Biochemist: The target is soluble KIT ligand, the protein that activates the KIT receptor. The site poses a mixed problem: bulky aromatic and greasy side chains lie beside a cluster of positive charges, with polar patches at the edges. A binder must cover the grease and answer the charge at once. Ours is a nanobody, which reaches the target mainly through three loops, CDR1 to CDR3. Numbering is sequential along each chain.
Target sequence: MNVTQKLYISQKECFDTIVSSAIYDVKNATGKTVQRHKLEGHKYQRTMSNGALATTKIVQVKPYELYQFETSSRVNTHTTTYTIKSTSETTCEVTYNELIETEKTLNKMNNIIVGFMFGFFRKKRVKNLLKSIELSVINESKKKQEKSAAKSEQ
Starting nanobody: QVQLQESGGGLVQAGGSLRLSCAASGRTLSDYVLGWFRQAPGTEREFVAAIDWSDGDTYYADSVKGRFTISIDKAKNTVYLQMNSLKPEDTAVYYCAAEGFGLGSGRTSYWGQGTQVTVSS

Predicted complex (target, then binder):
Amino acid sequence: MNVTQKLYISQKECFDTIVSSAIYDVKNATGKTVQRHKLEGHKYQRTMSNGALATTKIVQVKPYELYQFETSSRVNTHTTTYTIKSTSETTCEVTYNELIETEKTLNKMNNIIVGFMFGFFRKKRVKNLLKSIELSVINESKKKQEKSAAKSEQ
Amino acid sequence: QVQLQESGGGLVQAGGSLRLSCAASGRTLSDYVLGWFRQAPGTEREFVAAIDWSDGDTYYADSVKGRFTISIDKAKNTVYLQMNSLKPEDTAVYYCAAEGFGLGSGRTSYWGQGTQVTVSS
């Protein structure tokens, strides 16, 4: 699956938001804070709700241009890639790509069915996820402006 | 982490009704899709219905359209499946499922333990 979305934020702002989310997810899963420059190649385990383990590897981190990770279970491997291209100093295009590889010899119906189950919502959910990057950046900018305005009135 | 607990299964006569409940706990569900699947003995698990928690958008399998209704109660963090005009072929274990979507870690799926629905002739 491949989805491209124009965002009204810079390439740097988009990338920084994605990478910050990745660092946050590592901390939630492991209790450890990983420095941005150590992120590529980092591998960690997550415990799923049913007690099963999955391994996530941060495959590529190309500053401002690309973030790629891979999550492997006994049944499948999901590879997600964000590619970011600047369209102006204040705008960018982000492309979300997802590949799902299923191991035939460990065919678990639950994982295969869930992979297809939400397919109708999948593009909409990806578009909303990408737009949430823009909203996050805009909201942080508004908070900074509100704090600066409050100090100026004092 | 999301945890799902189904309830409301049981034995019902053909033409009857049941309402299944799936209580979710853990993370806020604002970016989740929730749904119901079912599995009869000797068959593959099949999709029944889904709802997007954020906007209430729904989708149904053709076999249940017009008979089943999926809905949410955000105050109780609960999704429901109202099953009307039940047929013997609706007999199955019904599973609640959720799929979250994270920016930095991708999709995460959660399953309940299932609840038996038996429709007698």

Structural biologist: One caution applies throughout: the structures are modelled, and every verdict on binding is computed from how a prediction model judged the interface. Nothing here is measured.

Biochemist: Start with Y59W, in CDR2. Would one anticipate this variant to bind the target less well than the starting design?

Structural biologist: No, comparable binding is predicted, so the start stands. Tyr59 rests against the target's Phe120, and Trp59 does the same. One flat aromatic probably substitutes for another here.

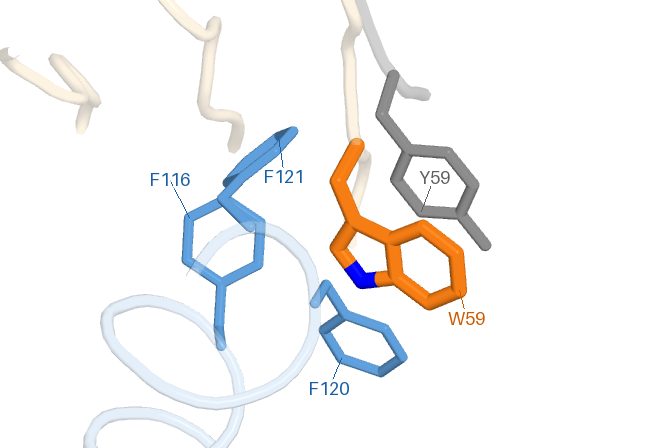
Close-up of Y59W, with the old side chain gray, the new one orange and the target's Phe116, Phe120 and Phe121 blue. Here and below, any dashes link polar atoms that lie close in one sampled model; the description keeps to bonds found in a majority of the models.

Biochemist: Next round, F101K/G104Y, both in CDR3. After these replacements, how well is the binder predicted to bind?

Structural biologist: Probably less well than before, by prediction, so neither is kept. Phe101 sits against the target's Tyr96, Val126 and Leu129, while the backbone of Gly104 hydrogen-bonds to target Ser21 and Tyr67. The model can't place either new side chain reliably. A charged lysine likely suits that largely nonpolar spot poorly, though the pair can't be separated.

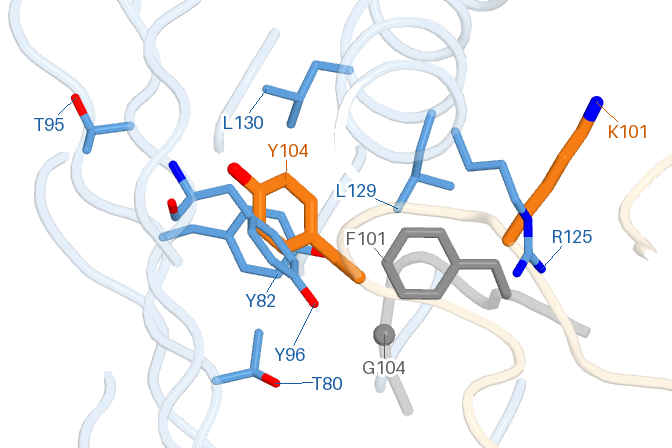
Close-up of F101K/G104Y, the variant laid onto the earlier design's pose, with target residues including Tyr82, Tyr96 and Leu129.

Biochemist: Then L34M/R107H, the first in CDR1 and the second in CDR3. Give me a call: keep, cut, or indifferent?

Structural biologist: Indifferent; predicted binding is flat, and the start remains the best design so far. Residue 34 has no steady target contact either way. Arg107 forms a salt bridge with the target's Glu98; His107 instead leans on target His78 and Gly115. Phe37, in the framework, loses Ile113. The new contacts may offset the lost charge pairing.

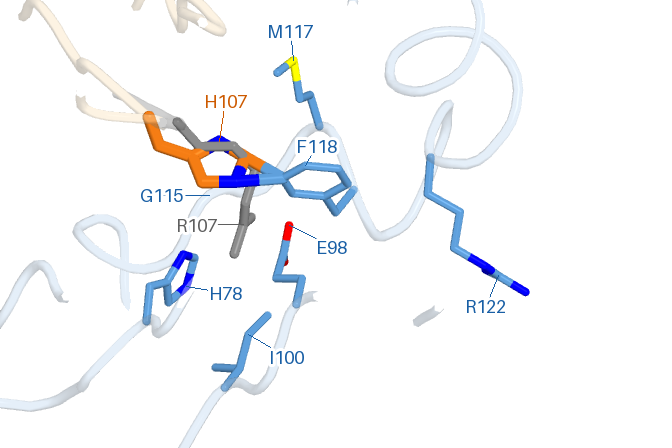
Close-up of R107H, with target residues including His78, Glu98 and Gly115.

Biochemist: How would L103F, in CDR3, change the interaction with the target?

Structural biologist: It likely wouldn't change it, by prediction, and Leu103 stays. Leu103 nestles against the target's Ser21, Leu129 and Ile133, and its backbone hydrogen-bonds to Tyr82. Phe103 keeps all that and adds Thr17, Ile18 and Ser132. The contacts don't explain why the extra coverage brings no gain.

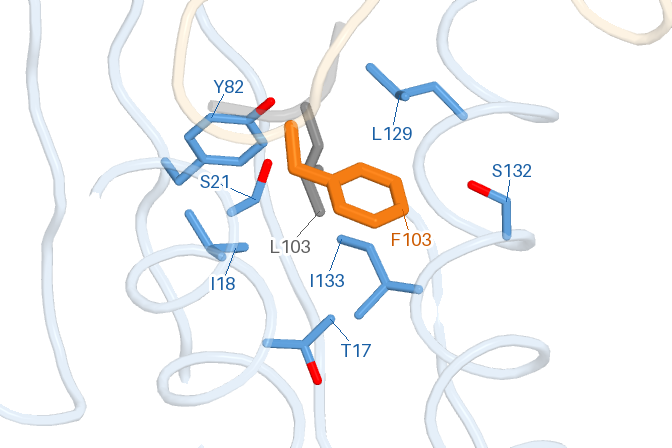
Close-up of L103F, with target residues including Thr17, Ile18, Leu129 and Ile133.

Biochemist: Now three together in CDR3: L103M/G104R/G106K. Classify the predicted effect on interface affinity: enhancing, neutral, or detrimental?

Structural biologist: Detrimental, by prediction, so all three are dropped. The model loses a dependable position for each new side chain. At stake are Leu103's greasy contacts and the backbone hydrogen bonds of residues 103 and 104; Gly106 only grazes target Phe69. Long charged side chains in place of two glycines may be hard to accommodate, but no single replacement can be blamed.

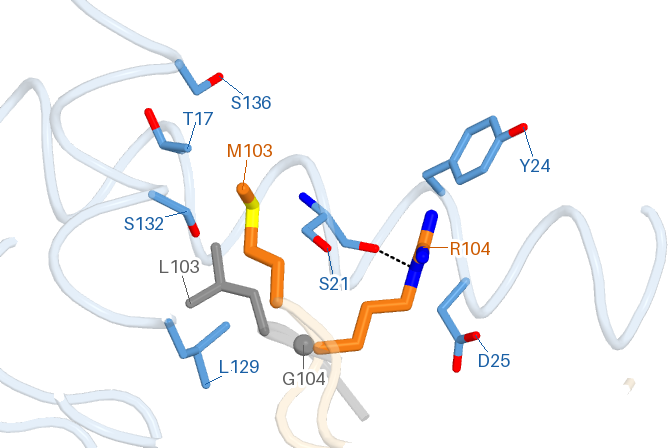
Close-up of L103M/G104R, with target residues including Ser21, Asp25 and Leu129.

Biochemist: D57E/L103H joins CDR2 and CDR3. Is this variant predicted to bind less well than the best design so far?

Structural biologist: No, comparable binding is predicted, and the start still stands. Glu57 keeps Asp57's salt bridge with the target's Lys124. His103 retains the backbone bond to Tyr82 and the packing on Leu129 and Ile133. It loses Ser21, but its side chain hydrogen-bonds to Ser132 and to the backbone of Leu129. Those polar bonds may make up for lost greasy contact, including Phe101's with Tyr96.

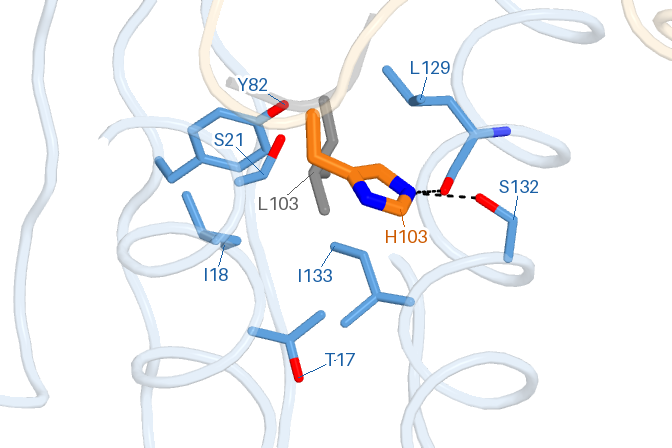
Close-up of L103H, with target residues including Ser21, Leu129, Ser132 and Ile133.

Biochemist: Take R107T/T108Y, neighbors in CDR3. How well is this one predicted to bind?

Structural biologist: Probably far better than before, by prediction, so both replacements are carried forward. Thr107 gives up Arg107's salt bridge with Glu98 and hydrogen-bonds to the target's Arg122. Tyr108 only skims Arg46. Elsewhere, Phe37 trades Ile113 for Phe118, Phe47 also reaches Phe118, and the side chain of Glu99 hydrogen-bonds to the backbone of Met117. A small polar residue probably sits more easily beside Arg122 than another positive charge does, but the pair shares the credit.

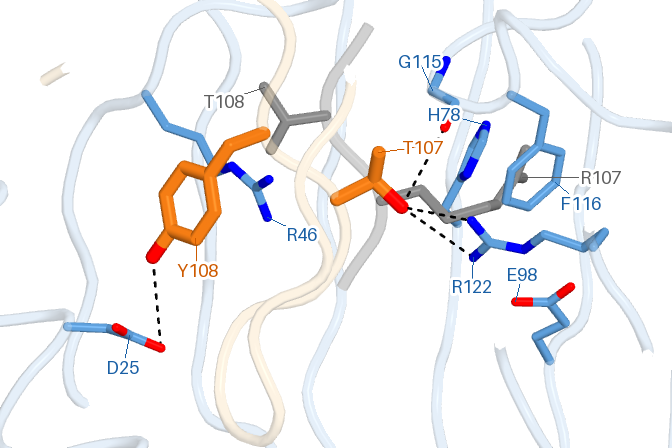
Close-up of R107T/T108Y, with target residues including Arg46, Glu98 and Arg122.

Biochemist: On that new background, D31E/L34W in CDR1: keep, cut, or indifferent?

Structural biologist: Cut; binding is predicted to worsen. The backbone of residue 31 still hydrogen-bonds to the target's Arg125, and Trp34 brushes Phe118 as lightly as Leu34 did. The only listed loss is Tyr59's contact with Phe121. That hardly explains the drop, though tryptophan's bulk may be awkward there.

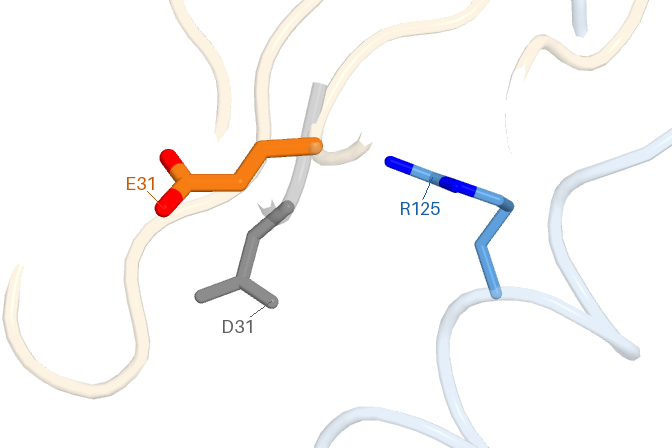
Close-up of D31E, with the target's Arg125.

Biochemist: How would F101L, in CDR3, change the interaction?

Structural biologist: It would strengthen it, by prediction, and Leu101 is carried forward. Phe101 now touches the target's Tyr96, Arg122, Arg125, Val126 and Leu129; Leu101 keeps only the last three. Fewer contacts don't account for a gain. Perhaps a smaller nonpolar side chain simply fits with less crowding.

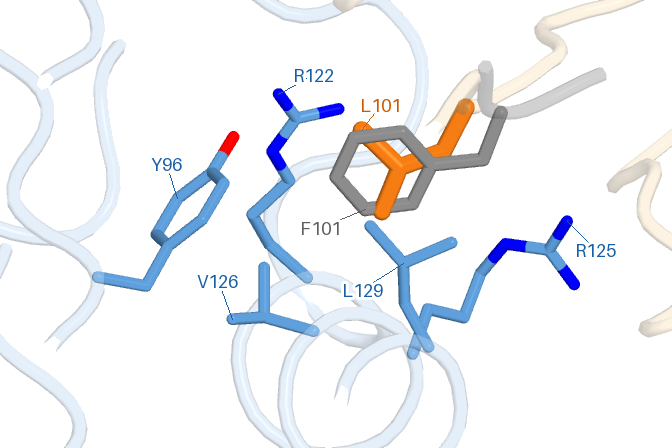
Close-up of F101L, with the target's Tyr96, Arg122, Arg125, Val126 and Leu129.

Biochemist: G104A, also in CDR3: enhancing, neutral, or detrimental?

Structural biologist: Neutral, by prediction, so Gly104 stays for now. Its backbone bonds to the target's Ser21 and Tyr67 disappear, as does Ser105's backbone bond to Asp25. In return, Ala104 rests on Ser21 and Ala22. The small methyl group's contacts probably offset the lost hydrogen bonds.

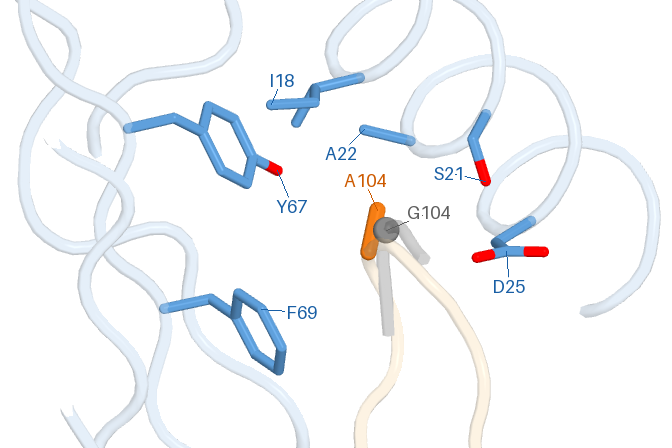
Close-up of G104A, with target residues including Ser21, Ala22 and Tyr67.

Biochemist: For T107Y/S109A in CDR3, is the variant predicted to bind less well than the best design so far?

Structural biologist: Yes, the prediction is for weaker binding, and both are dropped. Tyr107 gains the target's His78, Glu98, Val114, Gly115 and Phe118, with a hydrogen bond to Glu98, but loses Thr107's bond to Arg122. Ala109 swaps Ser109's contact with Met117 for a backbone bond to Ser49. Meanwhile Phe37 and Phe47 both lose Phe118. The larger side chain at 107 may cost more in displaced aromatic contacts than it earns, though the pair is untested apart.

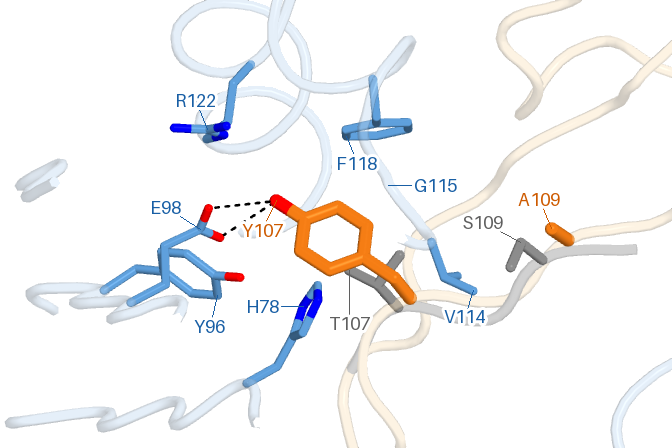
Close-up of T107Y/S109A, with target residues including His78, Glu98, Phe118 and Arg122.

Biochemist: Next, two CDR3 glycines: G102S/G106F. How well is the binder predicted to bind after that?

Structural biologist: Probably less well than before, by prediction, so the glycines stay. Ser102 gains a hydrogen bond to the target's Asp25, and Phe106 covers Thr71, His78 and Gly115. But Leu103 loses Thr17 and Ile18, and Tyr59 loses Phe121. Adding bulk at 106 may disturb better-placed neighbors; which replacement matters more is unclear.

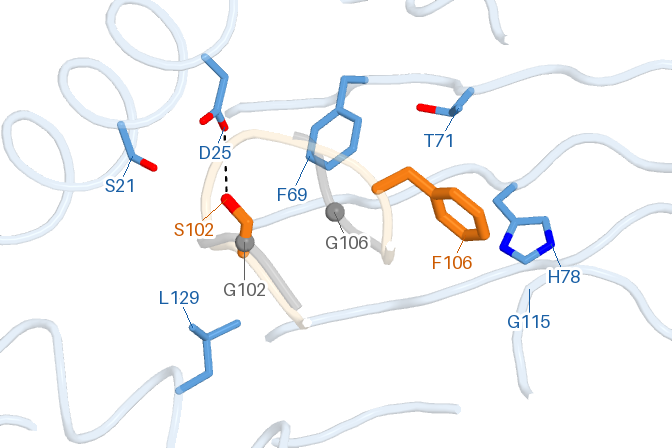
Close-up of G102S/G106F, with target residues including Asp25, Thr71, His78 and Gly115.

Biochemist: Y59L/L103M/T107E spans CDR2 and CDR3. Keep, cut, or indifferent?

Structural biologist: Cut; predicted binding is far worse. Tyr59 covers the target's Phe120 and Phe121, whereas Leu59 holds nothing steadily. Met103 keeps most of Leu103's contacts. Glu107 even forms a salt bridge with Arg122, touches His78 and makes a backbone bond to Arg46. The lost aromatic contact at 59 is a plausible cause, but three changes came together.

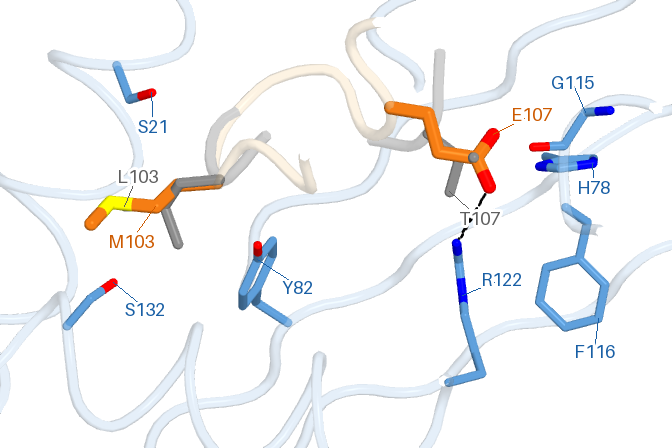
Close-up of L103M/T107E, with target residues including Ser21, His78 and Arg122.

Biochemist: Y32V/G100F/G104A puts one replacement in CDR1 and two in CDR3. How would it change the interaction?

Structural biologist: It would strengthen it, by prediction, and all three are carried forward. Val32 and Phe100 merely graze the target's Arg125. Ala104 again exchanges backbone bonds for contact with Ser21 and Ala22, while Ser105 loses its contacts with Asp25 and Tyr108 now reaches Met48. G104A alone was flat on this same background, so the gain seems to need the others. The contacts don't show how.

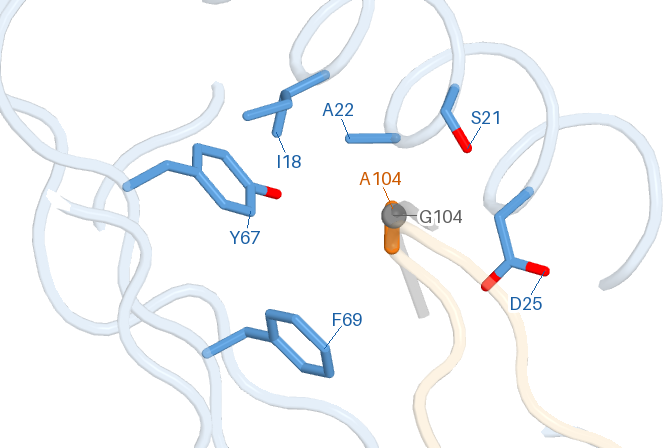
Close-up of G104A, with target residues including Ser21, Ala22, Asp25 and Tyr67.

Biochemist: With those in place, classify L101Q/S109W in CDR3: enhancing, neutral, or detrimental?

Structural biologist: Detrimental, by a large predicted margin, so neither is kept. Gln101 hydrogen-bonds to the target's Arg122 and still touches Leu129, but loses Arg125 and Val126. Trp109 moves from Met117 to Met48. Glu99's salt bridge and Thr107's hydrogen bond, both to Arg122, vanish too, as does Ala50's contact with Phe120. A polar side chain at 101 probably serves this greasy spot less well, though Trp109 may share the blame.

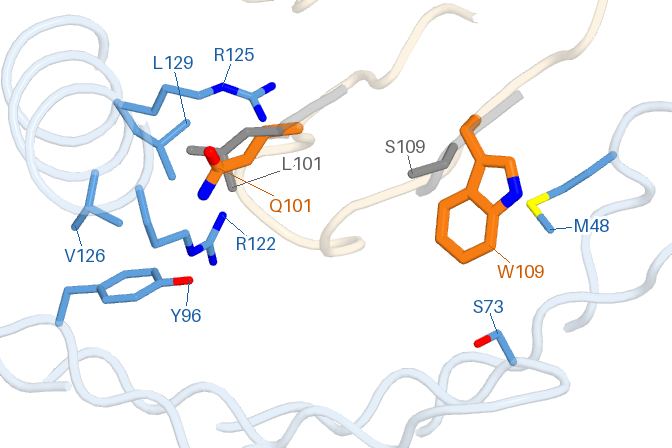
Close-up of L101Q/S109W, with target residues including Met48, Arg122, Val126 and Leu129.

Biochemist: V32W/L103M, in CDR1 and CDR3: is this one predicted to bind less well than the best design so far?

Structural biologist: Yes, weaker binding is predicted, and the best design so far is unchanged. Trp32 touches the target's Arg125 as faintly as Val32, and Met103 loses only Tyr82's side-chain contact. Around them, Ala97 loses Met117, Glu99 its backbone bond to Arg125, and Thr107 its packing on Arg122. Tryptophan's size may be disruptive, but the pair leaves that open.

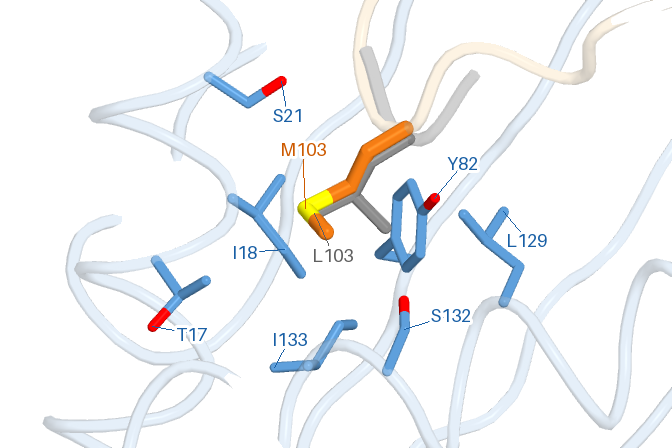
Close-up of L103M, with target residues including Thr17, Ile18, Tyr82 and Leu129.

Biochemist: And D52G/D57L, both in CDR2. How well is that variant predicted to bind?

Structural biologist: Probably far less well than before, by prediction, so both aspartates stay. Each forms a salt bridge with the target's Lys124 and touches Phe121. Gly52 holds nothing steadily; Leu57 keeps Phe121 but cannot pair with the lysine. Losing two negative charges facing a positive one is the likely reason.

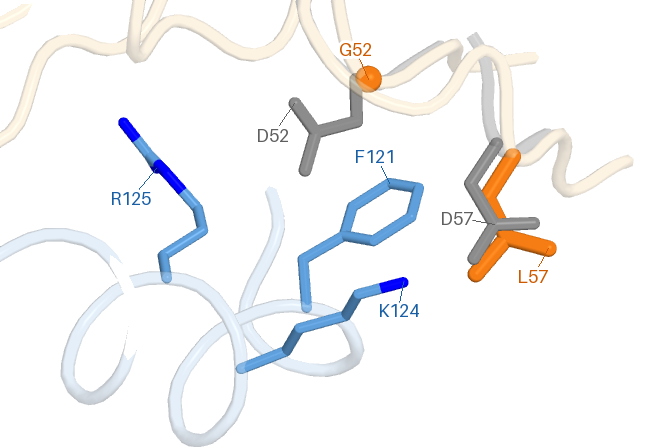
Close-up of D52G/D57L, with the target's Phe121, Lys124 and Arg125.

Biochemist: Which design stands at the end?

Structural biologist: The one carrying Y32V, F101L, G100F, G104A, R107T and T108Y, predicted to bind far better than the start.
Final nanobody: QVQLQESGGGLVQAGGSLRLSCAASGRTLSDVVLGWFRQAPGTEREFVAAIDWSDGDTYYADSVKGRFTISIDKAKNTVYLQMNSLKPEDTAVYYCAAEFLGLASGTYSYWGQGTQVTVSS

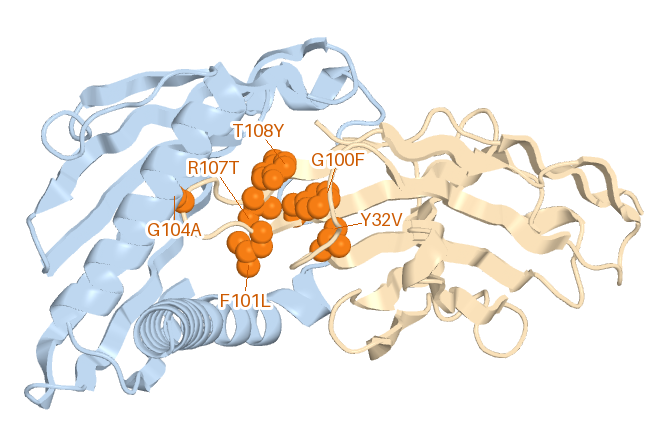
The whole final complex, target pale blue and binder pale orange, with the side chains that differ from the start as orange spheres.

Biochemist: So what does this target want from a binder?

Structural biologist: The predictions favor acids in CDR2 facing the target's Lys124. Asp52 and Asp57 scored badly when lost together, while glutamate at 57 was tolerated alongside L103H. Position 59 favors an aromatic against Phe120: tryptophan matched tyrosine, and leucine appeared only in a triple predicted to be far worse.

In CDR3, position 101 favors a modest nonpolar side chain; leucine beat phenylalanine, and lysine and glutamine each featured in losing pairs. Leu103 fills a greasy pocket near Leu129 and Ile133. Phenylalanine matched it, histidine did so alongside D57E, and methionine was never tested alone. At 104, stay small. At 107, threonine beside Arg122 belongs to the best design, while tyrosine and glutamate came only in combinations that the predictions ranked lower.

Be wary of bulk or charge at 106, and of tryptophan at 32, 34 or 109, though each was tried only with other changes. Above all, new contacts alone don't guarantee a better prediction: several variants gained them and still fell behind.